# Fitting a minibinder to a mixed polar and nonpolar site on a DUF1802 protein

The site on this DUF1802 family protein posed a problem of mixed chemistry. Proline, tryptophan and leucine lay beside glutamines and charged residues, so a binder had to cover greasy surface without stripping water from polar groups and leaving them unpaired. Every structure and outcome here was computed, not measured.

Target sequence: MAVFFKDWAVICEAIGQGEQDVILRKGGIHEGREGFSFKHEEFYLFPTLFHAQGDMVKAPWDELAPQLARGKAWELGDQVSIKYRCRVLKAETLTDWAEVQSLDSRHIWKEEIIRERFDWAGKGMSEGSIHVAYLKVEVLDEPLELHYEKSMGGCRSWLEMPL

Starting minibinder, 83 residues: MVLFETPNQKLLIFPFRNGRGEPKALFYLAYKNKKGFYVSNVLVVPLSEAREVARQLIAILERGDGEEAFRLMTRKSREELRR

This is the structural model for those sequences.
């Protein structure tokens, strides 16, 4: 079974090109039984075509994002090219906003997006939290070429499937 | 910045300074393959390397067609190959 982490195509490219080396997940998120955990210490990046990703990332990635997404989601049978594999070097939950802010140079999200993820409960920054994974990326020698199918869809971050 | 675009092909370049203050260039090359699927690649390099590539490209293009540029840039190597 291969494990895939779904993120916006522009984030996948920033990670793959070494311009981002962290993943930031909003605190308190539930995703299946485990959520974002050590059991997923190695995974492929699965690019999603979220149309508004450009509004949420820093220049110049905001200009690239619509080119990658091209205004549409994946359709059944589309060829999805998997180019990057990540290994989690460390994972932690941060509860101090200043520590989260110190990661700004390591990712391409706008700060306001990360602030929203940190203050996921809407109870103020003193009660916020965010899950952080620190990554080492590998560019695959040959991309995995997948054909999009129903099992790959849905509002979830993790996919597991045979290769 | 669009450098080249047709209905089936696109080349973009974005110079920028990344979060660590390092000057970079992001290249985006895309095309539709014979099956109609979109194929694209992203490359981020130091800006100094992108400038060198641009300088070499300008030199090639200002010499006229590719044959002329090849001849001027590789004269020594061409003479070695003419055996």
């Amino acid at each position: 079974m291969a494990v895939f982490f779904k993120d916006w195509a522009v984030i996948c490219e920033a990670i793959g090109q070494g311009e981002q080396d962290v993943i930031l997940r909003k605190g308190g998120i539930h995703e299946g039984r485990e959520g974002f955990s050590f059991k997923h210490e190695e995974f492929y990046l699965f690019p999603t075509l979220f149309h508004a990703q450009g509004d949420m990332v820093k220049a110049p990635w905001d200009e690239l994002a619509p080119q990658l997404a091209r205004g549409k989601a994946w359709e059944l049978g589309d060829q999805v090219s998997i180019k990057y594999r990540c290994r989690v070097l460390k994972a932690e939950t941060l509860t101090d906003w200043a520590e989260v802010q110190s990661l700004d140079s390591r990712h391409i999200w706008k700060e306001e997006i990360i602030r929203e993820r940190f203050d996921w409960a809407g109870k103020g920054m003193s009660e916020g939290s965010i899950h952080v994974a620190y990554l080492k990326v590998e560019v695959l020698d040959e991309p995995l070429e997948l054909h999009y199918e129903k099992s790959m869809g849905g509002c979830r971050s993790w996919l597991e499937m045979p290769l | 910045m669009v450098l080249f675009e047709t209905p089936n092909q696109k080349l973009l370049i974005f110079p920028f300074r990344n979060g660590r203050g390092e000057p970079k260039a992001l290249f985006y090359l895309a095309y539709k393959n014979k099956k109609g699927f979109y194929v694209s690649n992203v490359l981020v390099v130091p800006l100094s390397e992108a400038r060198e590539v641009a300088r070499q490209l300008i030199a090639i293009l200002e010499r006229g067609d590719g044959e002329e540029a090849f001849r001027l840039m590789t004269r020594k190597s061409r003479e070695e190959l003419r055996r």

The starting binder met the target through strands 2, 3 and 4. Each trial was made from the best design so far, and all substitutions were in the binder.

## Trial 1: F37Y/V44I

F37Y/V44I greatly weakened predicted binding. On strand 4, Y37 kept target Q79 but lost D78, while I44 retained valine's contacts, including the backbone hydrogen bond to target Q17. Binder L26 and Y28 lost target L64 and L68 respectively, so poorer nonpolar coverage may have contributed.

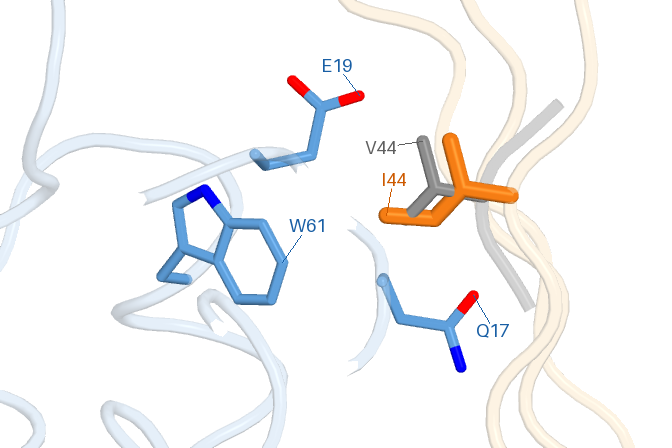
V44I beside target Q17, E19 and W61, with the old side chain gray, the new one orange and target residues blue. Dashes in these pictures mark polar contacts in a single prediction; the discussion ignores those that don't recur across predictions.

## Trial 2: L12F/V44I

The L12F/V44I variant was expected to bind far less tightly than the starting design. F12 on strand 2 lay against target Q67, as leucine had, but I44 lost the backbone hydrogen bond to target Q17. V44I featured in both losses so far, making its extra bulk a suspect, though it was never tested alone.

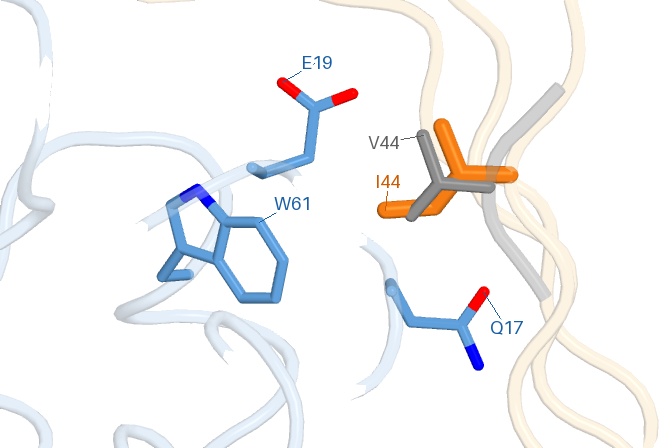
V44I with target Q17, E19 and W61.

## Trial 3: Y28R/Y38W

With Y28R/Y38W, modelled binding dropped sharply. Y28 on strand 3 had covered target L64, Q67 and L68 while hydrogen-bonding to the Q67 backbone. Arginine lost that bond and L68, plausibly because a flexible, charged chain covers leucines less well than a ring. W38 left target R70 for Q67.

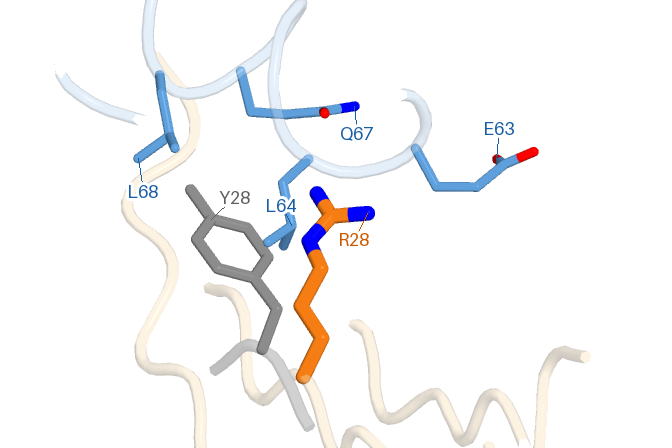
Y28R among target E63, L64, Q67 and L68.

## Trial 4: L26Y/Y28Q

After L26Y/Y28Q, the binder showed a large loss in computed affinity. In a shifted pose, Y26 on strand 3 kept target W61 but traded L64 for P60, and Q28 only hydrogen-bonded to target Q67. Neither position still covered the target's leucines, a likely cost.

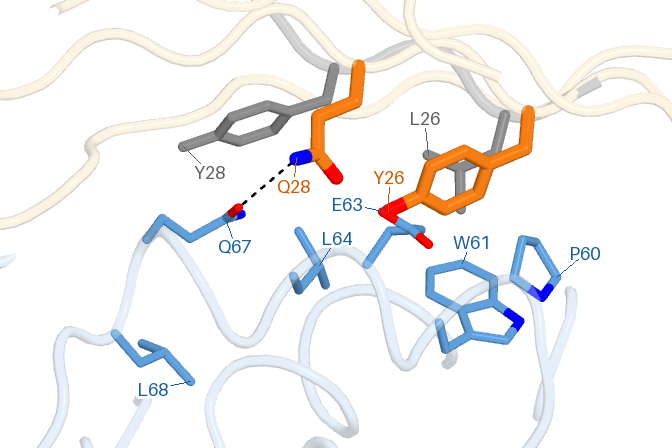
L26Y/Y28Q with target P60, W61, E63, L64, Q67 and L68.

## Trial 5: R20E/V42Y

R20E/V42Y was predicted to make a far poorer binder. Loop residue R20 had only grazed the target, whereas V42 on strand 4 had nestled against target E13 and L64, its backbone hydrogen-bonded to Q17. The variant could not be placed reliably, so crowding by tyrosine remained a guess.

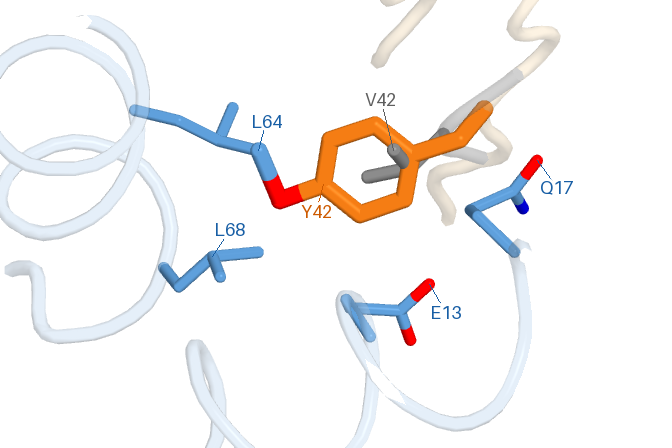
V42Y near target E13, Q17, L64 and L68.

## Trial 6: K24T/Y28K

For K24T/Y28K, predicted binding deteriorated badly. On strand 3, short, neutral T24 could not replace lysine's salt bridge to target E19. K28 engaged target Q67 but neither L64 nor L68. The binder also adopted a different pose, making individual effects hard to separate.

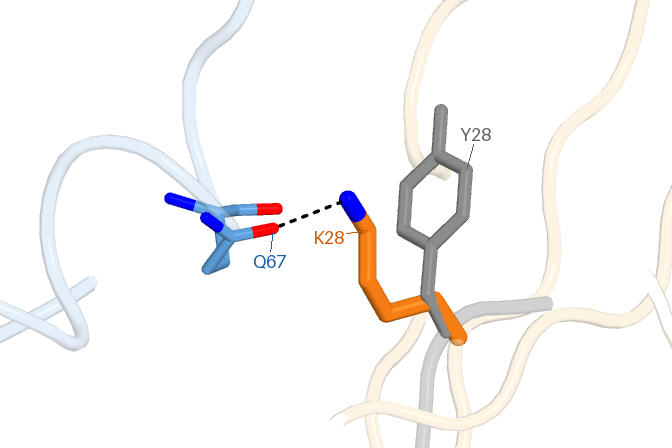
Y28K at target Q67, with the old binder laid onto the new pose.

## Trial 7: F16Y/V42A

F16Y/V42A weakened modelled binding severely. Y16 on strand 2 stayed against target P60 and added a hydrogen bond to E19. A42 kept target E13 and the backbone bond to Q17 but no longer reached L64. The new polar contact may have been poor compensation for that packing.

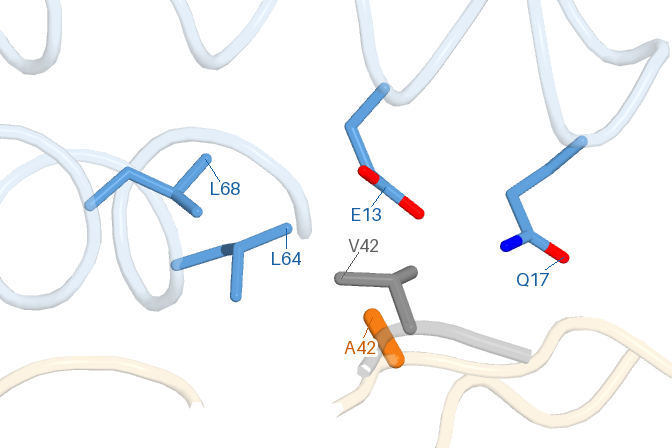
V42A near target E13, Q17, L64 and L68.

## Trial 8: L12M/Y38V

The L12M/Y38V variant was expected to bind about as tightly as the starting design, which remained the best design so far. M12 left target Q67, and V38 touched target R70 without tyrosine's hydrogen bond. The pose shifted, and new salt bridges from binder K35 to target E75 and D78 perhaps offset the losses.

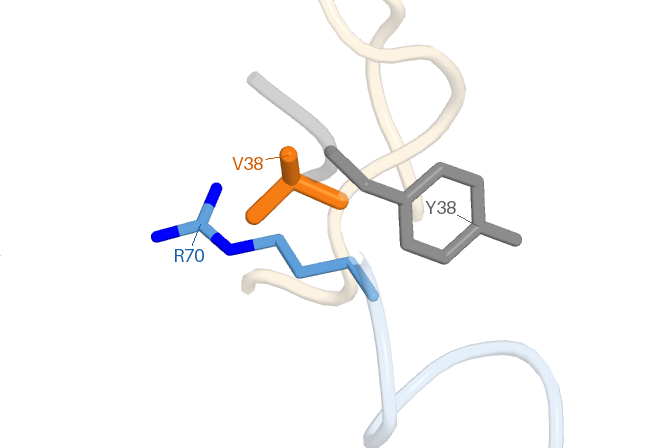
Y38V at target R70, with the old binder overlaid on the new pose.

## Trial 9: N18S/L26M

With N18S/L26M, computed binding fell steeply. The shorter S18 on strand 2 lost asparagine's hydrogen bond to target E19. M26 retained target W61 and L64, but the pose shifted, and binder K10 and L12 lost contacts with target Q67. Either substitution could have been responsible.

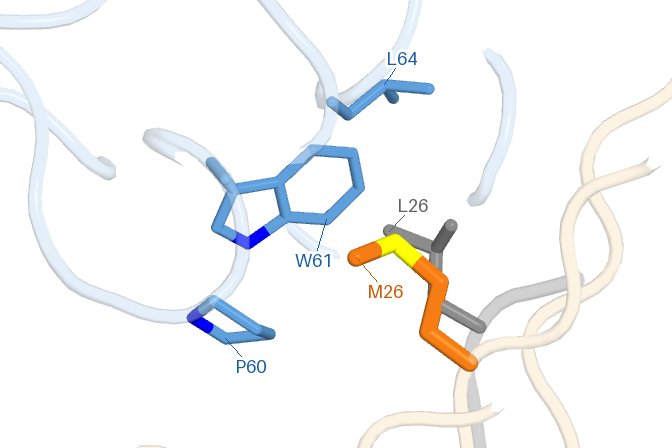
L26M beside target P60, W61 and L64.

## Trial 10: G19R/K24R

After G19R/K24R, the binder showed a large loss in predicted affinity. R24 preserved the salt bridge to target E19. Binder R19, in a loop, paired with target D104 but also pressed against positively charged K58. Repulsion, or the loss of glycine's backbone freedom, may have outweighed the new pairing.

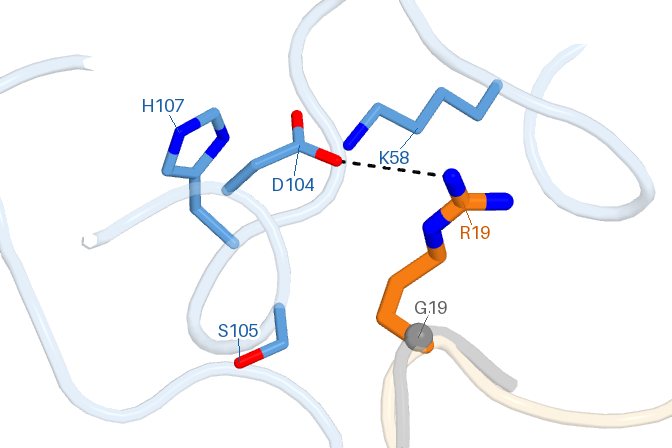
G19R among target K58, D104, S105 and H107.

## Trial 11: F37Y/Y38W

F37Y/Y38W was predicted to make a better binder and became the best design so far. Y37 kept target D78 and Q79 and added a hydrogen bond to the G77 backbone. W38 lay against target R70, which also gained a hydrogen bond from binder Y28. Tryptophan's broad ring generally suits arginine, but each substitution had appeared in an earlier losing pair, suggesting that context mattered.

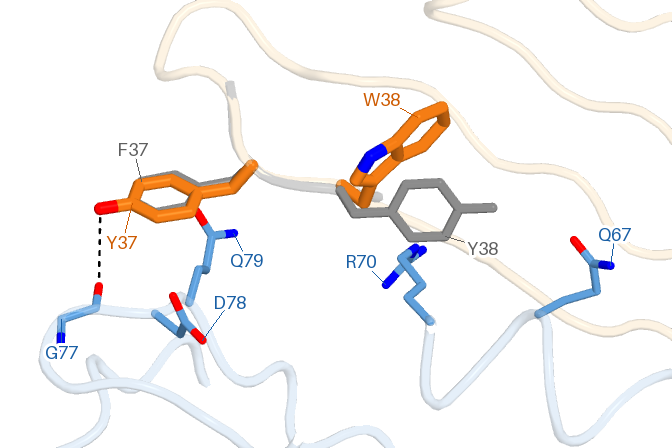
F37Y/Y38W with target Q67, R70, G77, D78 and Q79.

## Trial 12: W38V/R78K

For W38V/R78K, modelled binding deteriorated relative to the F37Y/Y38W design. V38 only brushed target R70, and binder position 78 on helix 2 made no lasting contact with either side chain. Reduced coverage of R70 may have mattered, as may the lost bond from binder Y28 to the target Q67 backbone.

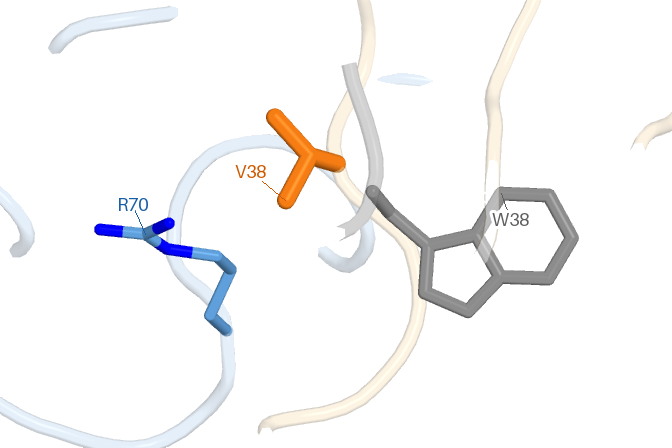
W38V at target R70, with the old binder laid onto the new pose.

## Trial 13: F14T/G19K

F14T/G19K greatly weakened computed binding. F14 on strand 2 had spanned target P60 and E63, while the smaller threonine reached only P60. Binder K19 settled against target S105. Losing either the aromatic ring or the loop glycine could have explained the drop.

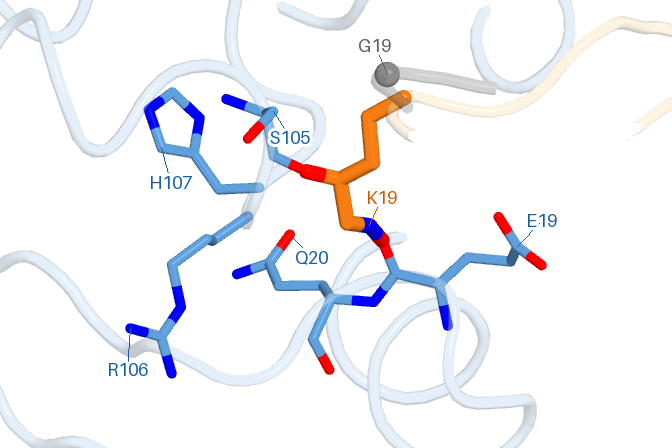
G19K near target E19, Q20, S105, R106 and H107.

## Trial 14: L12K/Y37F

The L12K/Y37F variant was expected to bind far more tightly and became the best design so far, retaining W38. K12 scarcely reached target Q67, while the restored F37 gave up the bond to target G77 and added H147 to D78 and Q79. Binder N41 gained a hydrogen bond to target K83, and binder F70 on helix 2 met target P143. The benefit may have come from this wider footprint, though neither substitution could be credited alone.

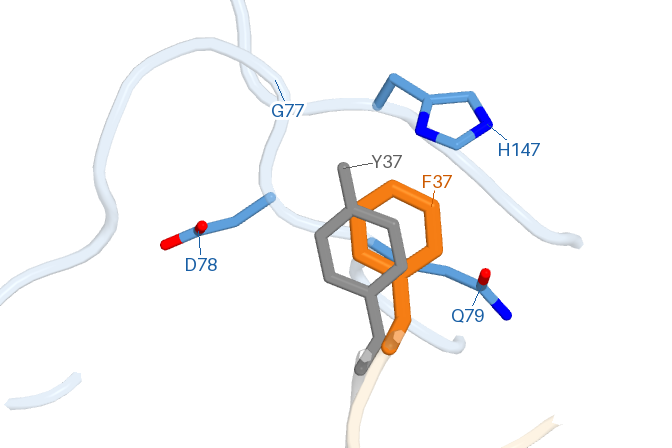
Y37F beside target G77, D78, Q79 and H147.

## Trial 15: L26I/F37I

With L26I/F37I, predicted binding held roughly steady, and the pair was not kept. I26 retained target W61 but lost L64, while I37 merely skimmed target Q79. The contacts did not explain why these losses cost so little.

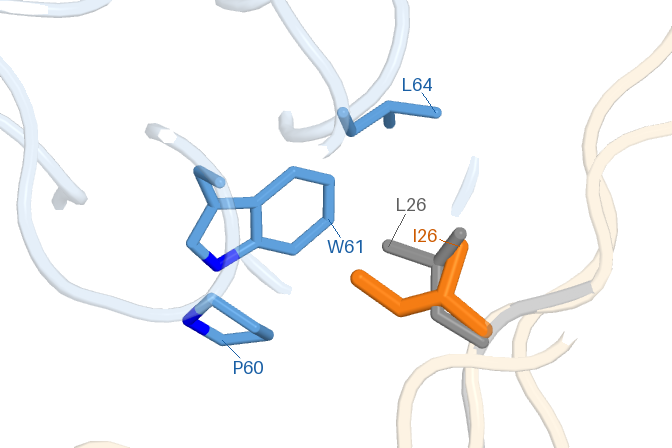
L26I beside target P60, W61 and L64.

## Trial 16: K12N/R71H

After K12N/R71H, the binder showed a large loss in modelled affinity. N12 gained a hydrogen bond to target Q67, but the shorter, mostly neutral H71 lost arginine's salt bridge to target E142. Binder F70 and T74 also left target P143 and D141 respectively, suggesting that helix 2 had loosened.

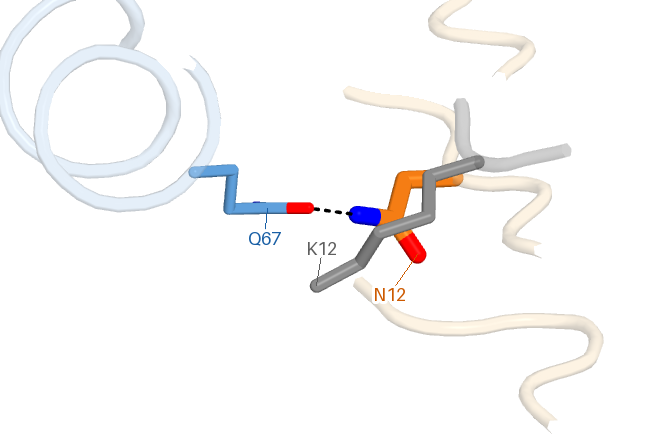
K12N at target Q67.

## Trial 17: F16D/L43A

F16D/L43A was predicted to make a far poorer binder. D16 gave up the ring's contact with target P60 and put a negative charge near target E19. The pose shifted and binder N18 lost its hold on E19, consistent with repulsion. Binder position 43 on strand 4 only grazed target Q17 before and after.

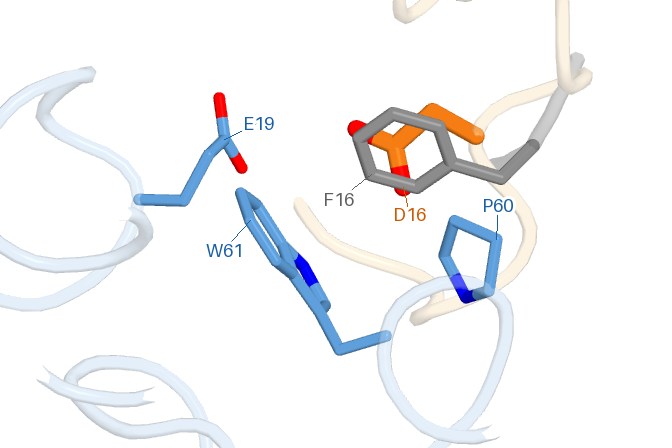
F16D near target E19, P60 and W61.

## The best design and what the predictions favor

The best design overall came from trial 14. It differed from the start by L12K/Y38W and was predicted to bind far better, with a confidently modelled interface.

Final sequence: MVLFETPNQKLKIFPFRNGRGEPKALFYLAYKNKKGFWVSNVLVVPLSEAREVARQLIAILERGDGEEAFRLMTRKSREELRR

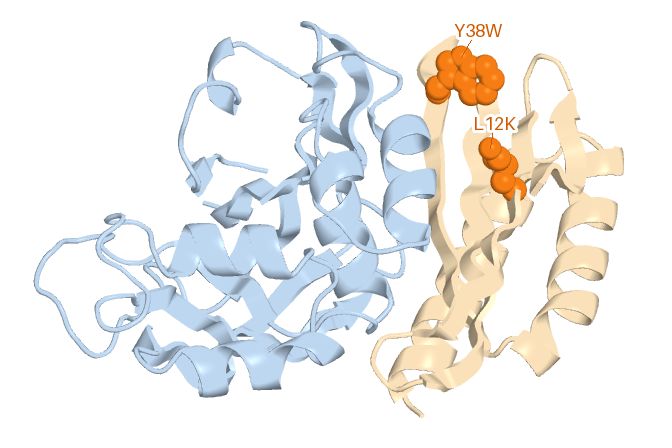
The final complex, with the target pale blue, the binder pale orange and the L12K/Y38W side chains as orange spheres.

Neither K12 nor W38 was among the main final contacts, so their contribution may have been indirect. Because substitutions came in pairs, the preferences at single positions are inferences.

The predictions favor nonpolar cover for target P60, W61, L64 and L68, supplied by aromatic rings at binder 14, 16 and 28, an aliphatic chain at 26 and valine at 42. Binder V42 and V44 also hydrogen-bond through their backbones to target Q17. Around that core, they favor binder N18 and K24 as partners for target E19, glycine in the binder loop at 19, and helix 2 lying along target V137 to P143, with binder R71 and R78 pairing with target E142 and D141. Binder positions 12, 37 and 38 appear more dependent on context.

The predictions argue against flexible polar replacements for binder Y28, resizing V42 or V44, removing the rings at 14 or 16, and breaking the salt bridges at 24 or 71. They also disfavor placing like charges beside target E19 or K58.